Interviewer: A methionine on the target's first helix lies beneath a cluster of the binder's aliphatic side chains. The protein is YusO, a putative HTH-type transcriptional regulator, and its partner is a 91-residue minibinder.

Target: MDEKTTIDSLEIISEMAKVSKLTNKINDKFYKRFKLTRIQFTALGFLYVVGETGYSLSEISEKLDITKPSASTLIDRMVKLSMVERVSNKEDRRRIRIIITSYGKEIMEEALKLNEEFKKKSLSFLTEEERLTFYKLLLKIKNNLIKDYEE

Starting binder: DIEFLNSPKAKVRMRFEPFPAVLLKALILALLAFLVKMEMKNDPEAKKKGKEILKRMEKALRSGDFDKFDDEAEKLIDHLREFRKRVAAEQ

Predicted structure:
């Protein structure tokens, strides 16, 4: 490259920020299809992983780092959307567990399929040499940032 | 902020989001923090303003308010551009 095409670091970061905004739009389209907010999607993900064991309202509150009233409101909305359900313990009906439904599982499985497609196909438009160079540049950036973060 | 990437919320988002971008946003935050530290080290007012924006970006990243994160990132990029113009004019 000649000197007239030198690209400064702030311009590179500005392009990264434009890509970042684009990722928001892509994910928001998925959430809007199912009338979910981003935090409701995250809650559904936790409930997918734990499966039939489920979580109490307190555990969901802790996982999401939100208040119990906020978690309760969030769960009420997801129950209305048929994505989760409240299940009482037969021996102690005061022990309420939140469990993902079959419909909630389908949403998370579609999201996982798209996530896996992204991971498999990401950077596929780059050559092997370009991917290797990009990886080495990321390692170099990481190592320099760790050093300066420690001061 | 690095510890956030190991959080349960970040791990779920990386596994399940159709377009997992948490690492990209964390990298943007780290790179901007580096520029504020290195370029504004001799200008306490500029550095203080940059640090305040960085704190709002980190809070937005932790809460998952990604639109707020990107809005604050743009403000910080503009702050750095204005700082660079000011430094160049003083030469």
């Amino acid at each position: 490259m000649d000197e007239k095409t030198t690209i400064d670091s702030l311009e590179i970061i500005s392009e990264m920020a434009k890509v970042s905004k684009l990722t928001n739009k892509i994910n928001d389209k998925f959430y809007k299809r199912f009338k979910l907010t981003r935090i409701q999607f995250t809650a559904l993900g936790f409930l997918y992983v734990v499966g039939e064991t489920g979580y109490s309202l307190s555990e969901i509150s802790e996982k999401l780092d939100i208040t119990k009233p906020s978690a309760s409101t969030l769960i009420d909305r997801m129950v209305k959307l048929s994505m989760v359900e409240r299940v009482s313990n037969k021996e102690d009906r005061r022990r309420i567990r939140i469990i993902i439904t079959s419909y909630g599982k389908e949403i998370m499985e579609e999201a996982l399929k798209l996530n896996e497609e992204f991971k498999k196909k990401s950077l596929s438009f780059l050559t092997e040499e370009e991917r290797l160079t990009f990886y080495k540049l990321l390692l170099k950036i990481k190592n320099n940032l760790i050093k300066d973060y420690e001061e | 902020d690095i510890e956030f990437l190991n959080s349960p919320k970040a791990k779920v988002r990386m596994r399940f989001e159709p377009f997992p971008a948490v690492l990209l946003k964390a990298l943007i935050l780290a790179l901007l923090a580096f520029l504020v530290k290195m370029e504004m080290k001799n200008d306490p007012e500029a550095k203080k303003k940059g640090k305040e924006i960085l704190k709002r970006m980190e809070k937005a990243l932790r809460s998952g308010d990604f639109d707020k994160f990107d809005d604050e990132a743009e403000k910080l990029i503009d702050h750095l551009r204005e700082f660079r113009k000011r430094v160049a004019a003083e030469q």

How should we read the results?

Designer: All structures and binding effects here are model predictions, and experiments might disagree. Each round mutates the binder and is compared with the template, the best design so far.

Interviewer: What happens with tyrosine in place of Pro8 and histidine in place of Asp70?

Designer: Predicted affinity is essentially unchanged, so the template stays. Tyr8 keeps proline's contact with the target's Phe46 and adds Val49 and Lys63. His70 retains a hydrogen bond to the target's Ser20 but loses the one to Asn24. Gains and losses may cancel.

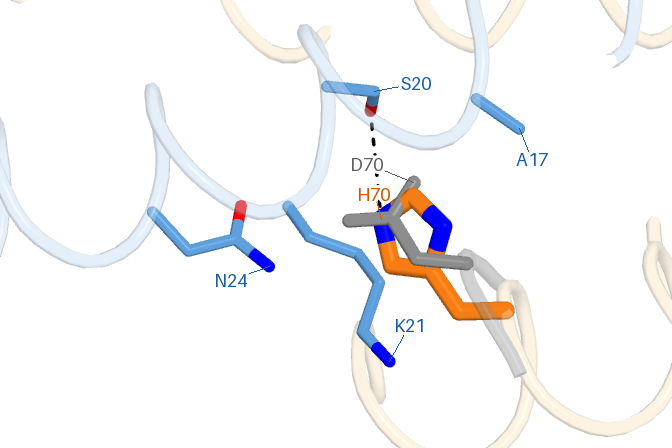
Histidine in place of Asp70, with the old side chain gray, the new one orange, and the target's Ala17, Ser20, Lys21 and Asn24 blue. Here and below, any dashes link polar atoms that lie close in one sampled model; the text follows the consensus of the predictions, so the two can differ.

Interviewer: And lysine in place of Pro18, with asparagine in place of Asp67?

Designer: That is a far poorer predicted binder. Pro18 rests against the target's Phe30 and Leu114, whereas lysine finds no steady partner, and the pose shifts. Asn67 removes a like-charge pairing with the target's Asp28 but gives up the hydrogen bond to Asn24. A flexible, charged residue probably suits proline's nonpolar patch badly.

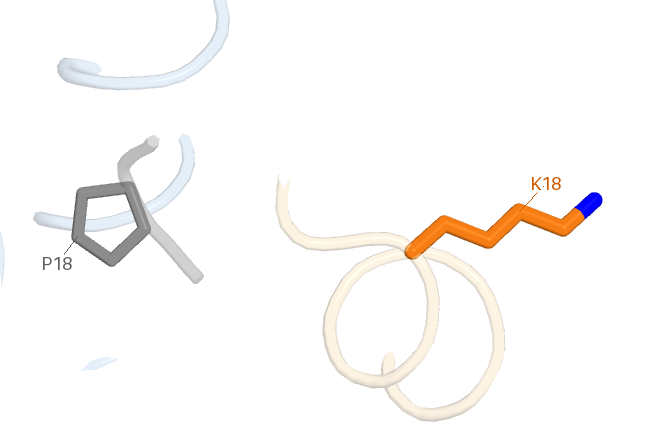
Lysine in place of Pro18, with the old binder overlaid on the new pose.

Interviewer: What about leucine in place of Met14 and glutamate in place of Phe19?

Designer: The pair is predicted to destabilize the complex. Phe19 lies against the target's Thr23, Ile26 and Phe118, with a backbone hydrogen bond to Asn27; glutamate only grazes Lys119. Position 14 also loses its backbone bonds to the target's Asn115 and Lys119. A carboxylate is plausibly a poor substitute for a ring in such greasy surroundings.

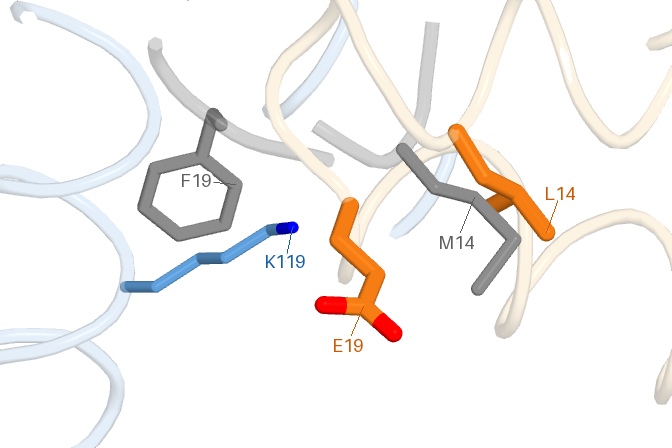
Glutamate in place of Phe19 and leucine in place of Met14 near the target's Lys119, with the old binder overlaid on the new pose.

Interviewer: Take phenylalanine in place of Ile2, tyrosine in place of Arg13 and glycine in place of Ala30.

Designer: Predicted affinity increases, and all three enter the template. Phe2 reaches the target's Leu145, where isoleucine has no steady contact. Tyr13 leans against the target's Thr42, replacing arginine's hydrogen bond, while position 30 stays marginal. Extra nonpolar contact may help, but no single mutation can take the credit.

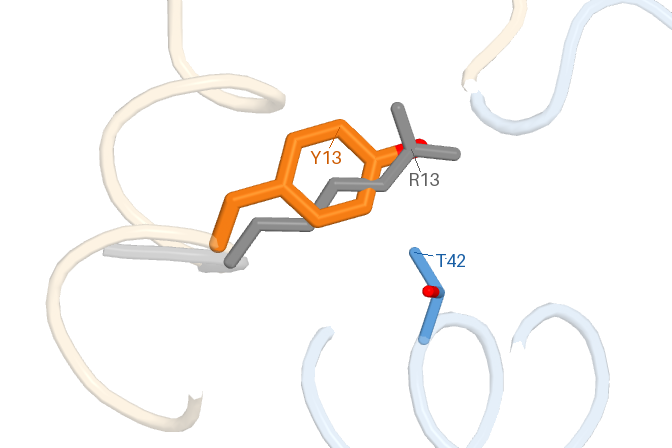
Tyrosine in place of Arg13, beside the target's Thr42.

Interviewer: How do glutamine in place of Lys9 and serine in place of Asp70 fare?

Designer: By the model, binding is about as likely as before, and neither is kept. Gln9 still touches the target's Phe46 but lets go of Leu64. Ser70 keeps the hydrogen bond to the target's Asn24 and drops Ser20, the reverse of histidine. Neither of aspartate's bonds seems individually essential.

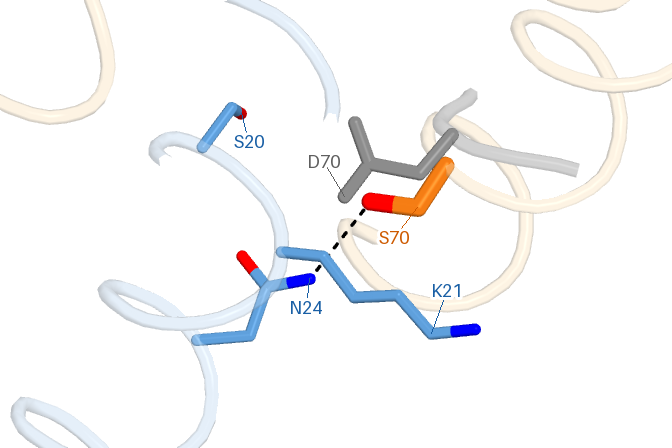
Serine in place of Asp70, with the target's Ser20, Lys21 and Asn24.

Interviewer: And glutamine in place of Lys11, with glutamate in place of Arg81?

Designer: This is a better predicted binder and becomes the template. Position 11 has no steady target contact either way, and Glu81 gives up arginine's hydrogen bond to the target's Ser14 and most of its contact with Leu10. Those changes don't explain the gain. It may be indirect, since the binder's Tyr13, Met14 and Glu17 pick up hydrogen bonds to the target's Thr42, Asn115 and Tyr31, respectively.

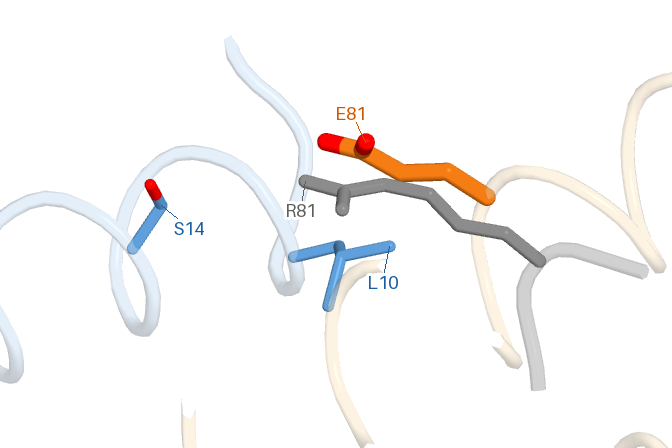
Glutamate in place of Arg81, near the target's Leu10 and Ser14.

Interviewer: What of lysine in place of both Arg15 and Phe34, plus alanine in place of Lys55?

Designer: Predicted affinity decreases. Lys15 preserves the backbone bond to the target's Asn115 and adds contact with Leu112, while position 55 has no steady partner. Lys34 trades phenylalanine's packing against the target's Leu145 and Asp148 for a hydrogen bond to Asn144 and a salt bridge with Asp148. Polar links, which compete with water, may not repay the lost ring.

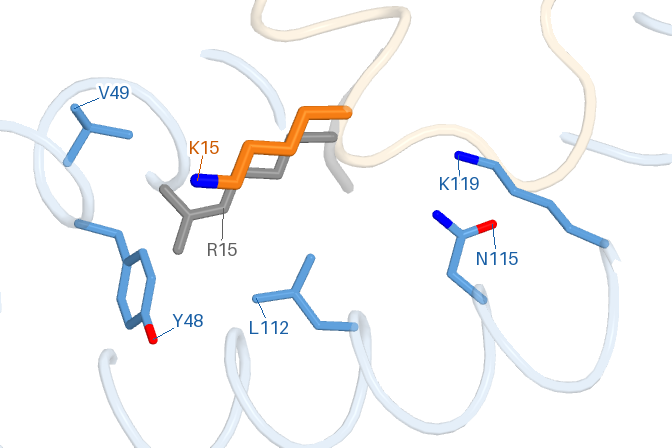
Lysine in place of Arg15, with the target's Tyr48, Val49, Leu112, Asn115 and Lys119.

Interviewer: Suppose lysine in place of Arg15 comes instead with glutamine in place of Leu23?

Designer: That combination is predicted to stabilize the complex, and both join the template. Position 15 keeps its backbone bond to the target's Asn115, and position 23 has no steady target contact before or after, so the cause is unclear. Elsewhere, the binder's Leu31 gains the target's Leu145. Lys15 is evidently acceptable, which points suspicion in the previous round toward Lys34 or Ala55.

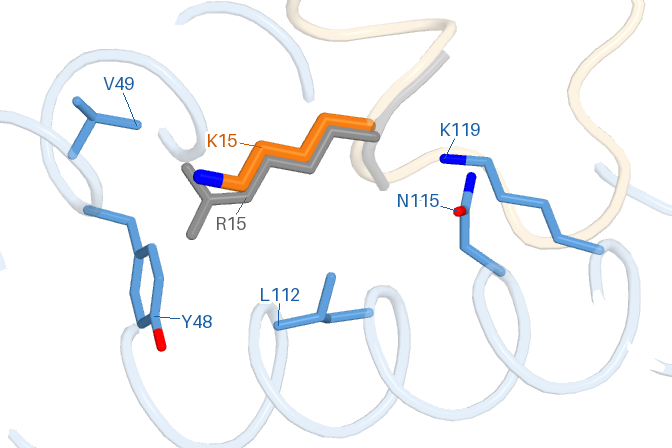
Lysine in place of Arg15, near the target's Tyr48, Val49, Leu112, Asn115 and Lys119.

Interviewer: What comes of phenylalanine in place of Pro18 and lysine in place of Asp70?

Designer: The design is much less likely to bind, by the model. Phe18 actually touches more of the target, adding Ile26, Asn115 and Phe118 to proline's partners. But Lys70 loses the hydrogen bonds to the target's Ser20 and Asn24 and puts positive charge beside its Lys21. Either that or losing proline's restraint on the loop could outweigh the added contact.

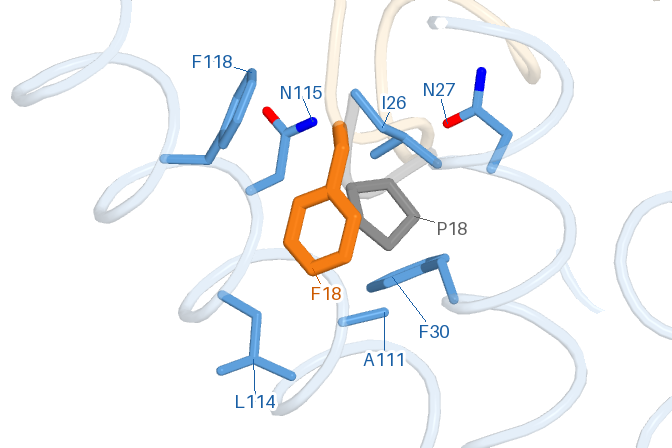
Phenylalanine in place of Pro18, among the target's Ile26, Asn27, Phe30, Ala111, Leu114, Asn115 and Phe118.

Interviewer: And threonine in place of Pro20, with isoleucine in place of Leu24?

Designer: Predicted affinity decreases sharply. Thr20 loses proline's contact with the target's Phe118. Ile24 still meets the target's Val19 and Ser20 but misses Met16, the methionine you began with. Isoleucine branches closer to the backbone than leucine, so shape may matter here as much as greasiness.

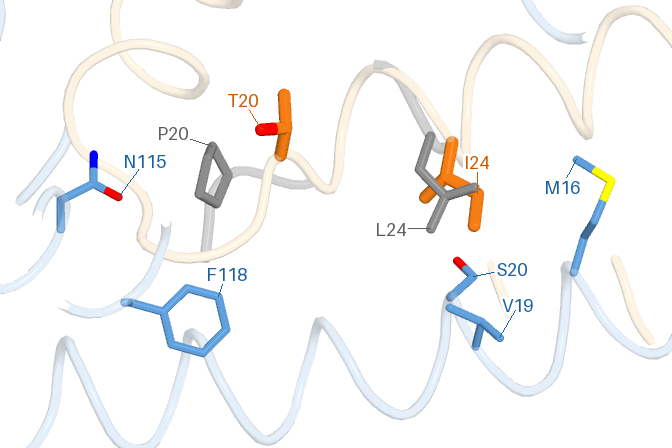
Isoleucine in place of Leu24 and threonine in place of Pro20, with the target's Met16, Val19, Ser20, Asn115 and Phe118.

Interviewer: How about leucine in place of Phe16 and arginine in place of Glu74?

Designer: It is a poorer predicted binder. Phe16 fills a pocket lined by the target's Phe41, Tyr48, Val49, Met108 and Leu112, whereas leucine merely brushes Thr42. Arg74 exchanges a salt bridge with the target's Lys21 for a hydrogen bond to Ser14. The pocket probably needs a large, flat side chain, though the lost charge pairing may contribute.

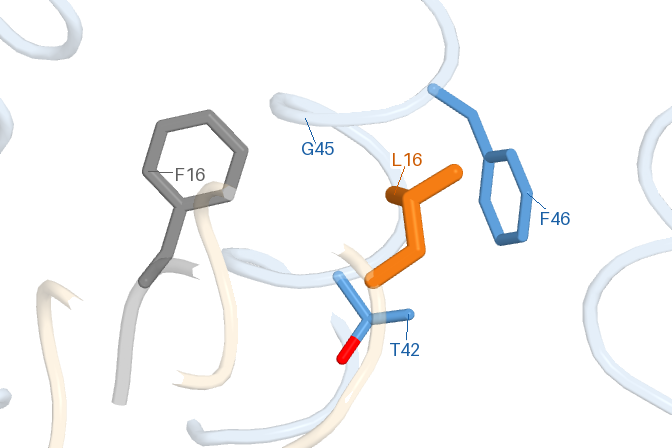
Leucine in place of Phe16 near the target's Thr42, Gly45 and Phe46, with the old binder overlaid on the new pose.

Interviewer: Consider asparagine in place of Lys9, histidine in place of Phe16 and valine in place of Phe19.

Designer: Together they are predicted to destabilize the complex severely. His16 holds the target's Met108 and Leu112 but loses Phe41, Tyr48 and Val49. Val19 keeps the target's Thr23 and Ile26 but falls short of Phe118, and Asn9 loses Thr42 and Leu64. All three are smaller, so the interface is likely underfilled.

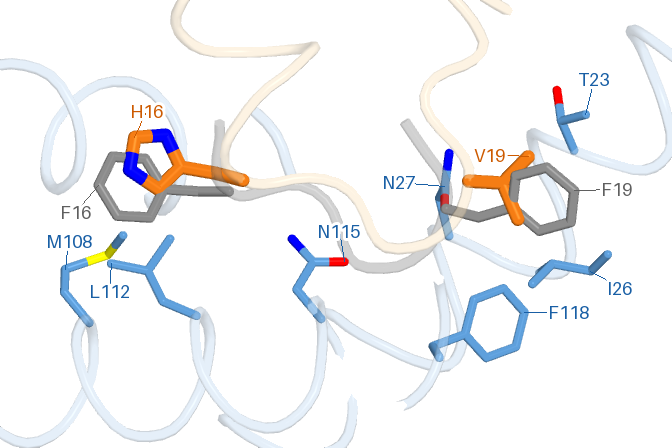
Histidine in place of Phe16 and valine in place of Phe19, with the target's Thr23, Ile26, Asn27, Met108, Leu112, Asn115 and Phe118.

Interviewer: What does isoleucine in place of both Val12 and Leu31 do?

Designer: Predicted affinity holds about level, and the template stands. Ile12 meets the same target residues as valine: Thr42, Gly45 and Phe46. Ile31 keeps the target's Ile13 and Met16 while swapping Leu145 for Ile141. Both spots appear to accept a similar aliphatic residue.

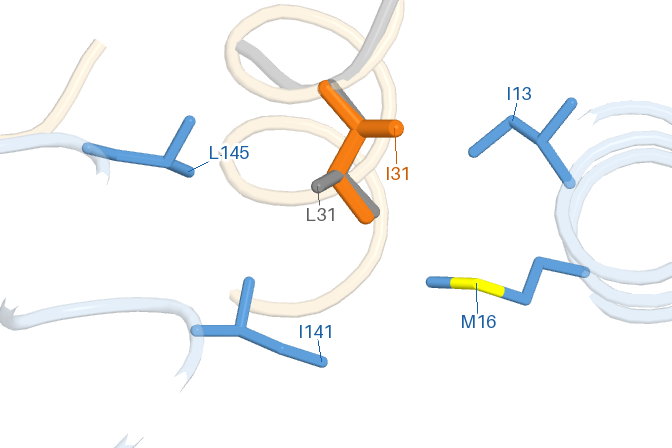
Isoleucine in place of Leu31, with the target's Ile13, Met16, Ile141 and Leu145.

Interviewer: And arginine in place of Lys15, with methionine in place of Glu17?

Designer: The model makes binding far less likely. Arg15, present in earlier templates, keeps the same backbone bond, so position 17 is the stronger suspect. Glu17 hydrogen-bonds to the target's Asn27 and Tyr31 and forms a salt bridge with Arg38. Methionine still touches Tyr31, but its uncharged side chain replaces none of those polar links.

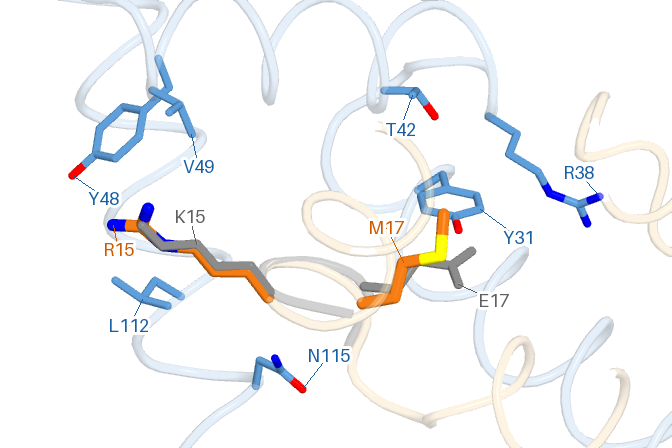
Methionine in place of Glu17 and arginine in place of Lys15, with the target's Tyr31, Arg38, Thr42, Tyr48, Val49, Leu112 and Asn115.

Interviewer: What follows from histidine in place of Lys9 and glutamine in place of Ile28?

Designer: A large decrease in predicted affinity. His9 still touches the target's Leu64 but loses the hydrogen bond to its backbone, along with Thr42 and Phe46. Gln28 gains a hydrogen bond to the target's Ser20, yet sets a polar amide against Met16, which may be costly. The binder's Glu17 also loses its salt bridge.

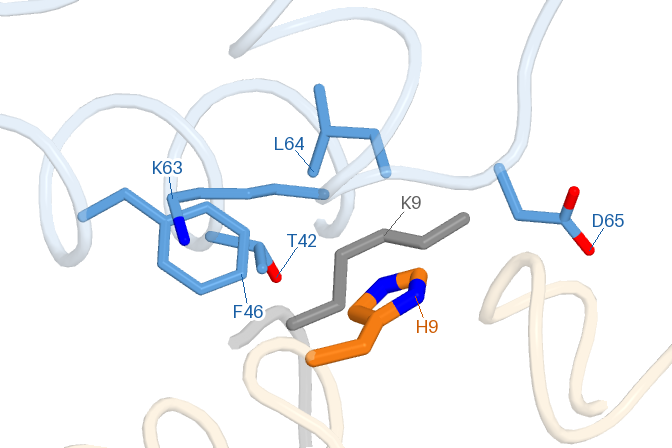
Histidine in place of Lys9, with the target's Thr42, Phe46, Lys63, Leu64 and Asp65.

Interviewer: And tyrosine in place of Lys9, with leucine in place of Glu81?

Designer: This makes a much poorer predicted binder, even though Leu81 restores packing against the target's Leu10. Tyr9 touches the target's Phe46 and Lys63 but loses Thr42 and Leu64. Glutamine gives up Leu64 without evident cost, so the ring's bulk or the removal of Glu81 may matter more.

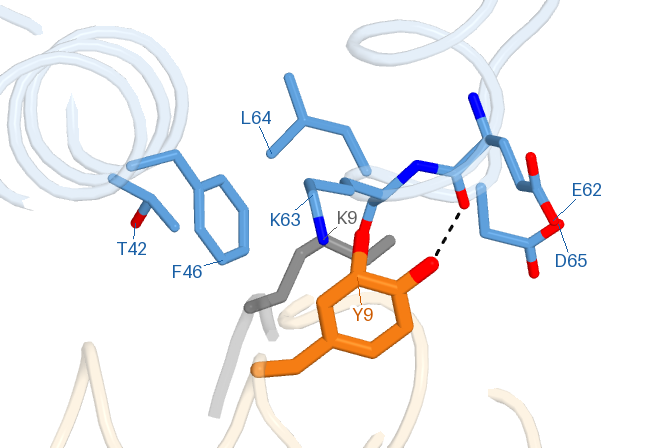
Tyrosine in place of Lys9, with the target's Thr42, Phe46, Glu62, Lys63, Leu64 and Asp65.

Interviewer: What about lysine in place of Pro20 and alanine in place of Phe66?

Designer: They are predicted to destabilize the complex greatly. Lys20 leaves the target's Phe118 and only skims Asn115 and Lys119. Ala66 loses phenylalanine's contact with the target's Arg38 and its backbone bond to Asn24. As with threonine, replacing Pro20 may loosen the loop, though neither mutation is seen alone.

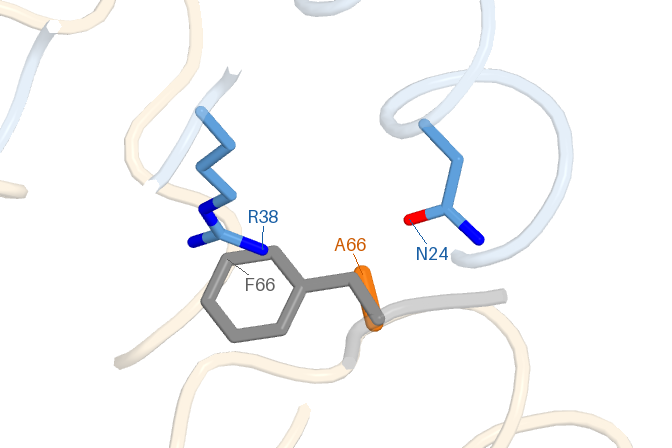
Alanine in place of Phe66, near the target's Asn24 and Arg38.

Interviewer: Which design comes out best?

Designer: The template carrying Phe2, Gln11, Tyr13, Lys15, Gln23, Gly30 and Glu81. It is a far better predicted binder than the start, with a confidently modelled interface.

Final binder: DFEFLNSPKAQVYMKFEPFPAVQLKALILGLLAFLVKMEMKNDPEAKKKGKEILKRMEKALRSGDFDKFDDEAEKLIDHLEEFRKRVAAEQ

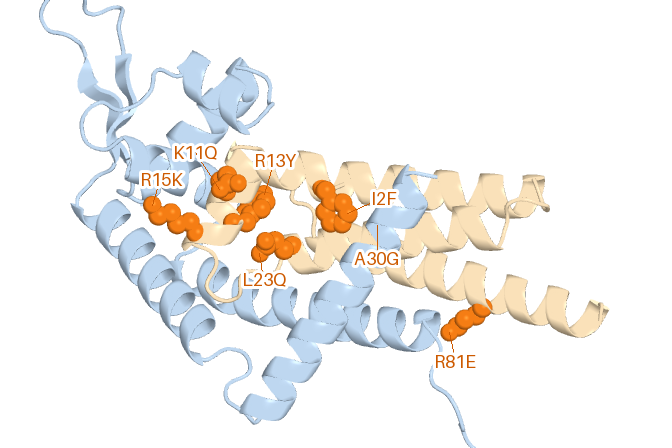
The final complex, with the target pale blue, the binder pale orange, and side chains that differ from the start as orange spheres.

Interviewer: So what does this target want?

Designer: The predictions favor keeping the binder's stretch from Phe16 to Pro20. That means a large aromatic at 16 for the pocket by the target's Phe41 and Tyr48, an acid at 17 for its Tyr31 and Arg38, and Pro18, Phe19 and Pro20 against its Phe30, Ile26 and Phe118. They also favor aliphatic residues at binder positions 24, 28 and 31 over the target's Met16, rings at 34 and 66, and lysine or glutamine at 9. Binder positions 12, 31 and 70 allow some variation.

Because the mutations come in groups, individual blame is tentative. Still, the predictions weigh against shrinking the interface phenylalanines, replacing the loop prolines, putting polar groups on nonpolar patches, or facing the target's Lys21 with positive charge.